# Designing a minibinder against a Nostoc tetratricopeptide repeat protein

The target is a tetratricopeptide repeat protein from Nostoc, possibly a single domain of it.

Target sequence: MQWADFLANEAATHSLIRQFFQMKLDESSEADKLKTIFAALMLEVAKQIPPQPNREDIFNLTPFISHLAEVATHLSQYLSDEDLIGLFRGLGWFYYGQGLYQQAEPWYKLCIEVAKNHLGLEHLAVAASLNNLAELYRSTGRYGEAQALYQQALELTKRLLGKEHPHVANSLDNIAVIY

Starting binder: RKSRIEAIEDLRDIFKNTSDREDRFAALRAILFILKAAAEDDDDDDDDEVSLDVYRDPETGRLRFEFA

This is the structural model for those sequences.
């Protein structure tokens, strides 16, 4: 494939790269090195996803979102659990910020699951992940589910930081918005 | 002329150090092109070297990436 043809077909490149990693899996140490580089690179892209992406952010990131998802689902062994949490959160933020709630939900759920399993139930990353999913449920009218998740995050934040911490006040504000 | 890995590392340095977002994503696309070429390479006699030229377009100020 020529460089000019690649640039003209960038919308199709995600399926071709997916086929590459599926075909080349377990063939050689060079393949493992390339998969490691690709996963690390896609993590660097995911770190550029802000909590509320603007139109320019979406324009620049959209060509790479399928690659991020491919890393998250098929190349996760090449990333640490902390990096996977960041990748899932970034994908969640990308879709949530556009109102694509059905596409954001599975990424937020994976973020919670990995944070619990690998950082433990008593970790601030778990509270942050619960708040993200709660915000999605609030935005979709699932208020009972949102309240349950916000309450879990609040109780966790209180245990870890104390009742007077500013993060506890933020969690109380989140619950108040529901009502 | 560079190995694929060396070319990717040079492009990652550009990606990390370039302030313009469009130039950064252009460097990222060049890396994806190298990775795709590596994927399509099924022969044992395949060349793992890349000829890559990077320069700044004097008219637009954009980084340009050209493969031989």
């Amino acid at each position: 494939m020529q460089w000019a043809d690649f640039l003209a077909n960038e919308a199709a490149t995600h399926s071709l790269i997916r086929q590459f990693f599926q075909m080349k899996l377990d063939e050689s140490s060079e393949a493992d090195k390339l998969k490691t580089i690709f996963a690390a690179l896609m993590l660097e892209v995911a770190k550029q996803i802000p909590p509320q992406p603007n139109r320019e952010d979406i324009f620049n990131l959209t060509p790479f979102i399928s690659h991020l998802a491919e890393v998250a689902t098929h190349l996760s062994q090449y990333l640490s659990d902390e990096d996977l949490i960041g990748l899932f959160r970034g994908l969640g933020w990308f879709y949530y910020g556009q109102g694509l709630y059905q596409q954001a939900e599975p990424w937020y759920k994976l973020c919670i699951e990995v944070a619990k399993n690998h950082l433990g139930l008593e970790h601030l990353a778990v509270a942050a992940s619960l708040n993200n999913l709660a915000e999605l449920y609030r935005s979709t009218g699932r208020y009972g589910e949102a309240q349950a998740l916000y309450q879990q995050a609040l109780e966790l934040t209180k245990r870890l930081l104390g009742k007077e911490h500013p993060h506890v006040a933020n969690s109380l504000d989140n619950i108040a918005v529901i009502y | 002329r560079k190995s694929r890995i060396e070319a990717i590392e040079d492009l990652r340095d550009i990606f990390k150090n370039t302030s313009d977002r469009e130039d950064r994503f252009a460097a990222l696309r060049a890396i994806l092109f190298i990775l795709k070429a590596a994927a399509e390479d099924d022969d044992d006699d395949d060349d793992d070297e890349v000829s890559l030229d990077v320069y700044r377009d004097p008219e637009t100020g954009r980084l340009r990436f050209e493969f031989a």

Every structure and change in binding described here comes from computation, not measurement.

Mutant 1. Phe15 to Leu, in the binder's first helix, makes the modelled interaction weaker. The phenylalanine only grazes the target's Glu44, Val45 and Gln48, yet with leucine the model cannot place the binder reliably. Such light contacts do not explain the loss.

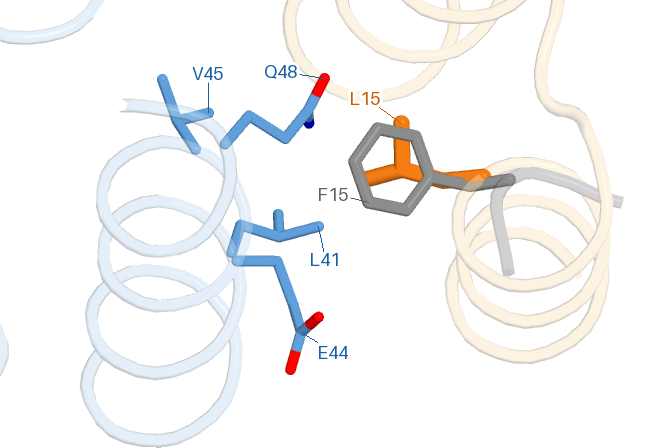
Phe15 to Leu, with the old side chain in gray, the new one in orange, and the target's Leu41, Glu44, Val45 and Gln48 in blue. Dashes in these pictures mark polar contacts in a single prediction; the text counts only contacts that most of the models share.

Mutant 2. Arg24 to Ile, in the second helix, is strongly disfavored by the calculation. Arginine just brushes the target's Gln48, and the isoleucine version has no dependable docked position. The contacts offer no clear reason.

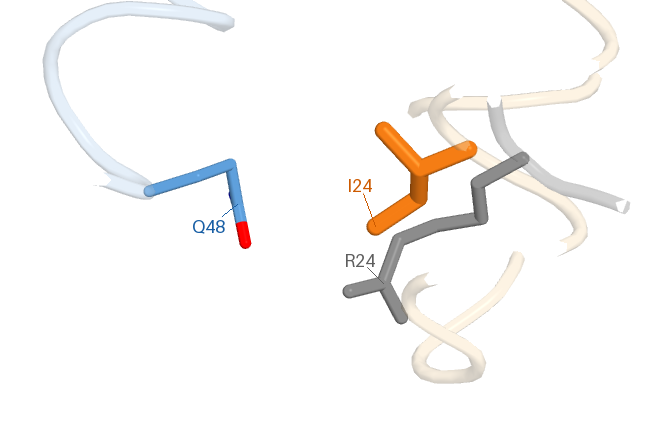
Arg24 to Ile beside the target's Gln48.

Mutant 3. With Asp42 to Leu, in a loop, the modelled interaction gets stronger. Aspartate hardly reaches the target's Lys24, whereas leucine settles against Leu25, Glu30 and Ala31, probably because a nonpolar side chain is easier to bury there. The binder's Ala38 also picks up the target's Leu34, although Arg12 and Lys16 lose their salt bridges to the target's Glu44. This becomes the running best.

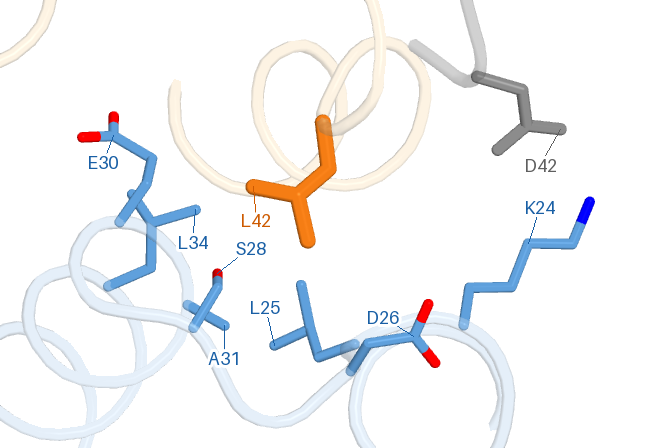
Asp42 to Leu near the target's Lys24, Leu25, Glu30 and Ala31, with the old binder laid onto the new pose.

Mutant 4. Phe25 to Ala, in the second helix, leaves the design much less likely to bind, by the model. The ring rests on the target's Asn60 and Phe64, while alanine scarcely reaches Phe64. A methyl group seems too small to cover this surface.

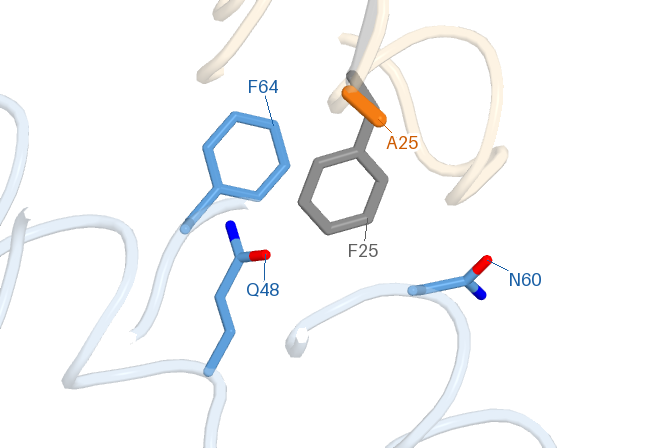
Phe25 to Ala with the target's Gln48, Asn60 and Phe64.

Mutant 5. Ala26 to Ser and Phe33 to Tyr in the second helix, together with Leu42 to Ala in the loop, are disfavored by the calculation. Ser26 adds a faint touch on the target's Trp3, and Tyr33 keeps most of the ring's packing while hydrogen bonding to the backbone of Met1 and Trp3. Ala42, however, gives up nearly all of leucine's contacts. That may be the cost, but the three substitutions cannot be separated.

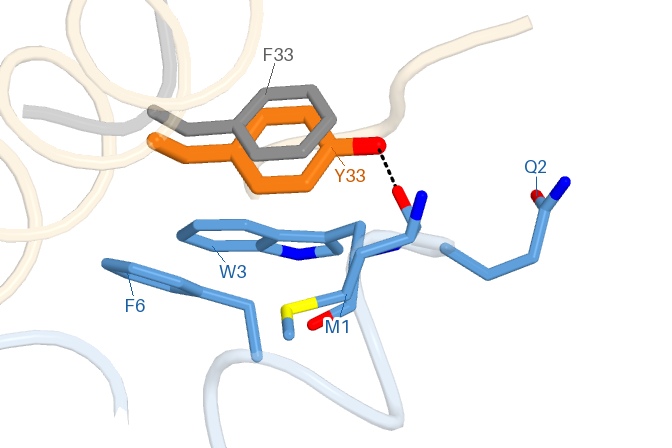
Phe33 to Tyr with the target's Met1, Gln2, Trp3 and Phe6.

Mutant 6. Leu32 to Phe, midway along the second helix, weakens the modelled interaction sharply. Leucine sits against the target's Phe38 and Phe64, and the ring adds Phe6, Ile17, Met42 and His67. Meanwhile the binder's Arg29 loses its salt bridge to the target's Glu10. Despite touching more, the larger side chain may crowd the site and displace its neighbors.

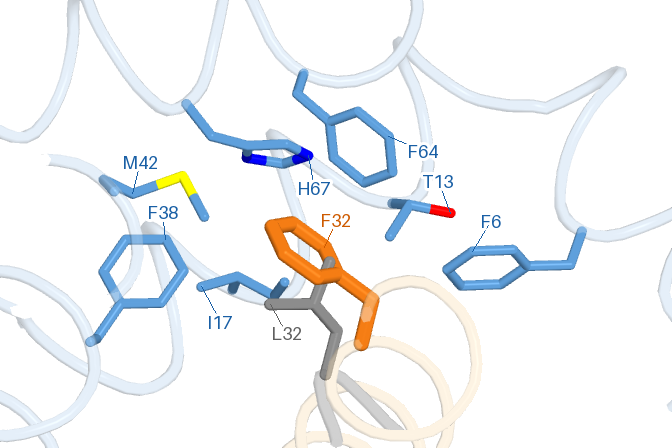
Leu32 to Phe among the target's Phe6, Ile17, Phe38, Met42, Phe64 and His67.

Mutant 7. Arg21 to Ile, Arg24 to Phe and Glu40 to Met, all in the second helix, make the design less likely to bind, by the model. Phe24 gains packing on the target's Glu44, Val45 and Gln48, and Met40 lies against Phe20 as glutamate did. Two salt bridges disappear, from binder Arg21 to target Asp57 and from binder Arg29 to target Glu10. The added packing may not repay them, though no single substitution can be blamed.

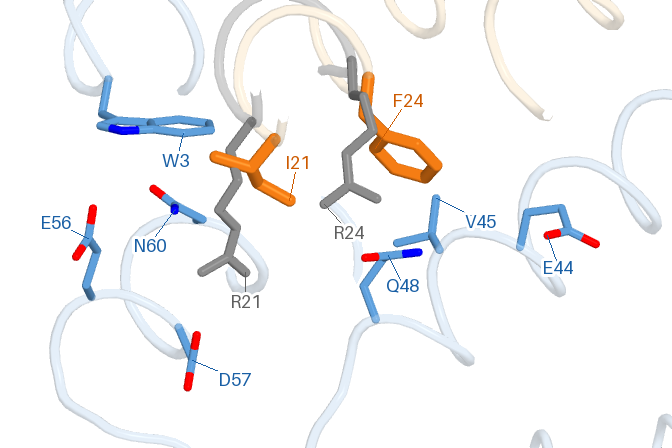
Arg21 to Ile and Arg24 to Phe near the target's Glu44, Val45, Gln48, Asp57 and Asn60.

Mutant 8. For Phe67 to Asn, in the second strand, the modelled interaction is far weaker. Phenylalanine lies against the target's Trp3, and with asparagine no convincing complex emerges. A small polar amide is presumably a poor substitute for an aromatic ring next to tryptophan.

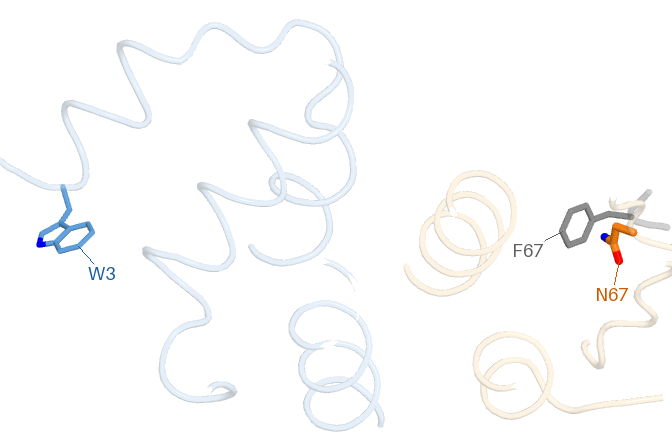
Phe67 to Asn beside the target's Trp3.

Mutant 9. Phe25 to Ile, in the second helix, is favored by the calculation. The side chain keeps the target's Phe64 and trades Asn60 for Pro63 as the binder shifts. In the first helix, Arg4 gains a salt bridge to the target's Glu30 and Ile5 packs against Glu30 and Leu34, while Arg21 loses its pairing with the target's Asp57. Isoleucine appears to supply the nonpolar bulk alanine lacks, in a shape that allows a better fit. It joins Leu42 in the running best.

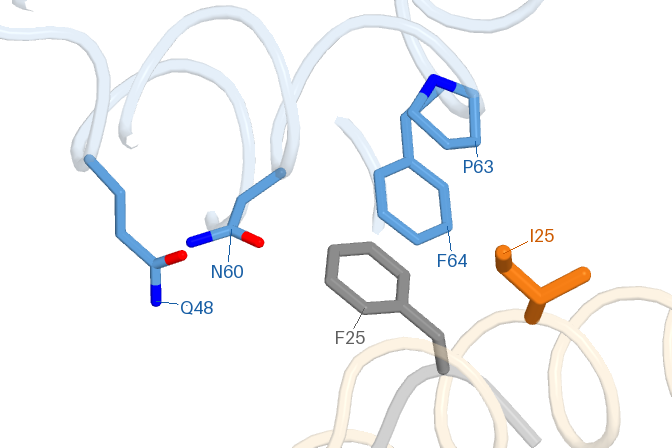
Phe25 to Ile with the target's Asn60, Pro63 and Phe64.

Mutant 10. After Asp43 to Met, in the loop, the design is far less likely to bind, by the model. Aspartate has no lasting contact with the target, yet the methionine version cannot be docked with confidence. The contacts leave this unexplained.

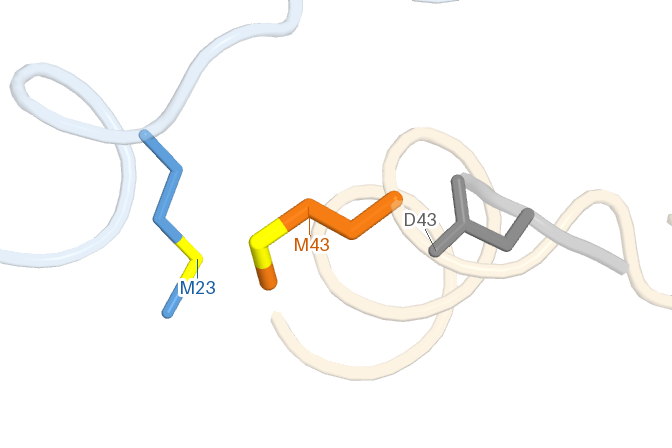
Asp43 to Met near the target's Met23, with the mutant laid onto the earlier design's pose.

Mutant 11. Leu28 to Met, Phe33 to Tyr and Lys36 to Tyr, all in the second helix, strengthen the modelled interaction. Met28 keeps the target's Phe64 and His67 and extends to Phe38 and Met42. Tyr33 retains its packing and hydrogen bonds to the backbone of the target's Met1 and Trp3. Tyr36 adds Phe6 to lysine's contacts with Met1 and Leu16, and also bonds to the Met1 backbone. Tyrosine plausibly suits this spot by offering both a ring and a hydroxyl, but the gain belongs to the trio, and all three enter the running best.

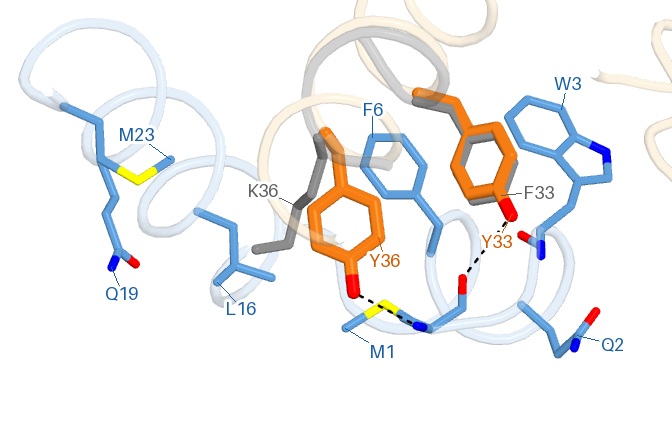
Phe33 to Tyr and Lys36 to Tyr with the target's Met1, Gln2, Trp3, Phe6 and Leu16.

Mutant 12. The calculation heavily disfavors Tyr36 to Pro, in the second helix. Tyrosine's hydrogen bond and packing around the target's Met1, Phe6 and Leu16 give way to an uncertain placement of the whole binder. Proline lacks the reach of tyrosine or lysine, and having no backbone NH, it probably distorts the helix.

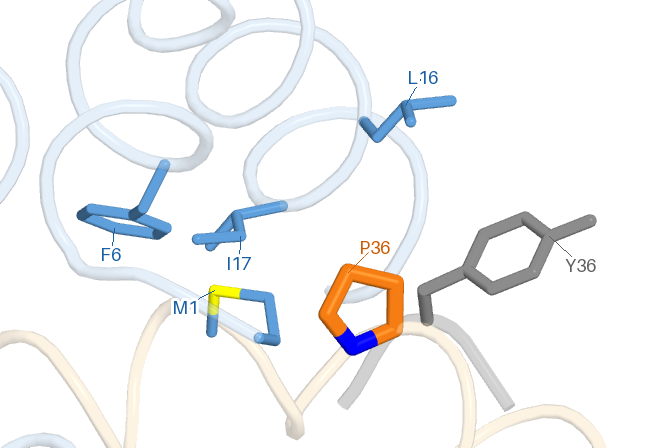
Tyr36 to Pro with the target's Met1, Phe6, Leu16 and Ile17.

Mutant 13. With Leu35 to Arg, in the second helix, the modelled interaction gets much weaker. Leucine nestles among the target's Phe20, Phe21, Leu34 and Phe38, whereas arginine lies against only Lys33 and Leu34. The binder moves, and Arg4 and Ile5 lose hold of the target's Glu30. This oily pocket likely cannot accommodate a charge.

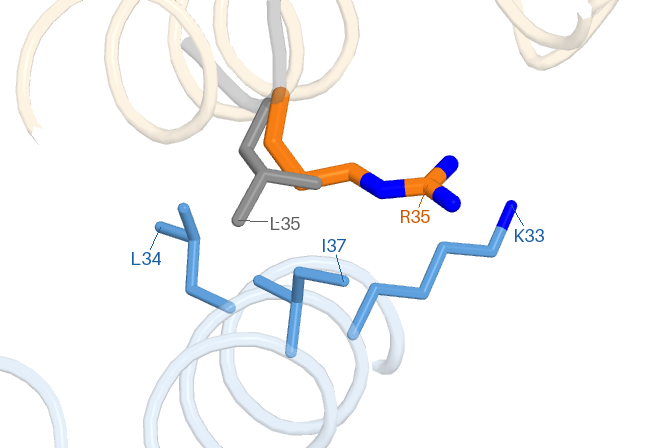
Leu35 to Arg near the target's Lys33, Leu34 and Ile37, with the old binder laid onto the new pose.

Mutant 14. Ile25 to Trp, in the second helix, makes binding much less likely, by the model. Tryptophan keeps the target's Phe64 but leaves Pro63 and spreads over Val45, Gln48, Asn60 and Leu61. The first-helix contacts with Glu30 and Leu34 that arrived with isoleucine vanish. Alongside alanine and phenylalanine, this suggests that a medium-sized hydrophobic residue fits best.

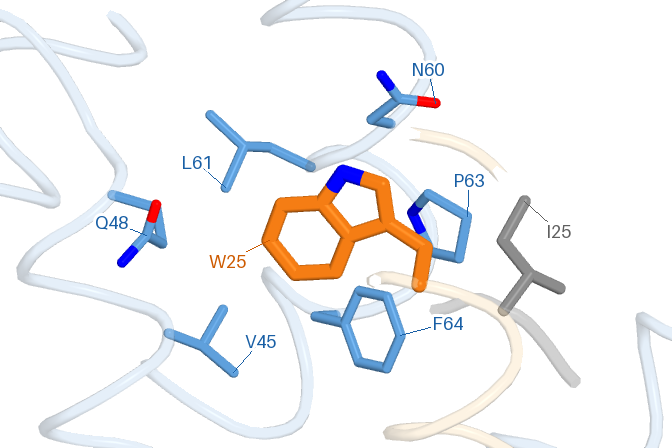
Ile25 to Trp with the target's Val45, Gln48, Asn60, Leu61, Pro63 and Phe64.

Mutant 15. Leu35 to Arg in the second helix, Asp48 to Gln in a loop and Phe65 to Leu in the second strand are together strongly disfavored by the calculation. Gln48 removes a negative charge close to the target's Glu30, but Leu65 loses a backbone hydrogen bond to the target's Trp3. Arg35 again leaves the aromatic pocket, and the binder shifts. Since Arg35 alone is very costly, it could account for the result, leaving the other two substitutions unresolved.

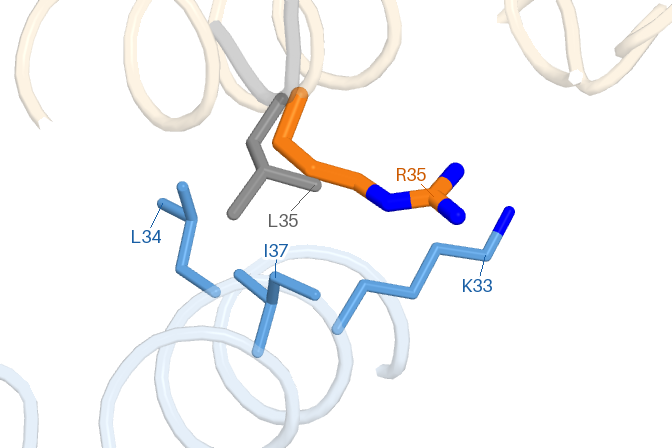
Leu35 to Arg beside the target's Lys33, Leu34 and Ile37, with the old binder laid onto the new pose.

Mutant 16. Glu40 to Phe, at the end of the second helix, leaves the modelled interaction about the same. Glutamate hydrogen bonds to the backbone of the target's Met1, while phenylalanine only skims Met1 and Leu16. Neither contact seems decisive, and the running best keeps glutamate.

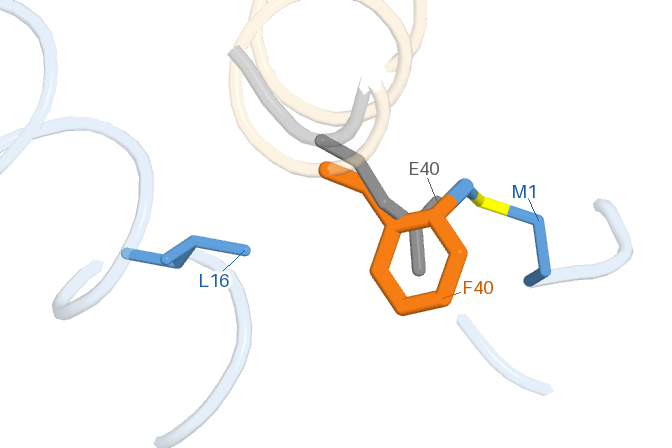
Glu40 to Phe with the target's Met1 and Leu16.

The best design overall is mutant 11, carrying Phe25 to Ile, Leu28 to Met, Phe33 to Tyr, Lys36 to Tyr and Asp42 to Leu. Its interface is confidently modelled, and the calculation favors it far above the starting binder.

Final binder: RKSRIEAIEDLRDIFKNTSDREDRIAAMRAILYILYAAAEDLDDDDDDEVSLDVYRDPETGRLRFEFA

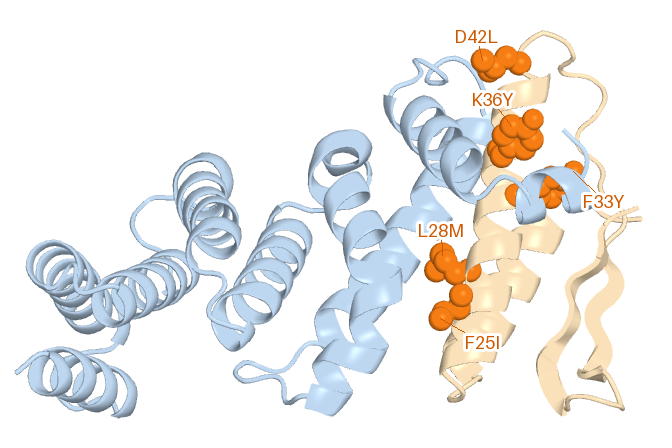
The final complex, with the target in pale blue, the binder in pale orange and the side chains that differ from the start as orange spheres.

For this target, the predictions favor a second helix bearing well-sized hydrophobic side chains: Ile25 against the target's Pro63 and Phe64, Met28 and Leu32 against Phe38 and His67, and Leu35 among Phe20, Phe21, Leu34 and Phe38. At the target's N-terminus, the favored design pairs ring packing with hydrogen bonds through Tyr33 and Tyr36, although these and Met28 improve the prediction only as a group. The binder also benefits from an aromatic residue at 67 beside the target's Trp3 and a leucine at 42 beside Leu25. Its Arg4 and Arg29 form salt bridges with the target's Glu30 and Glu10.

The predictions argue against a tiny or very bulky residue at binder position 25, phenylalanine at 32, arginine at 35, proline at 36 and asparagine at 67. They also favor keeping Phe15, Arg24 and Asp43, whose replacements fare poorly even though these residues make little or no contact when tested.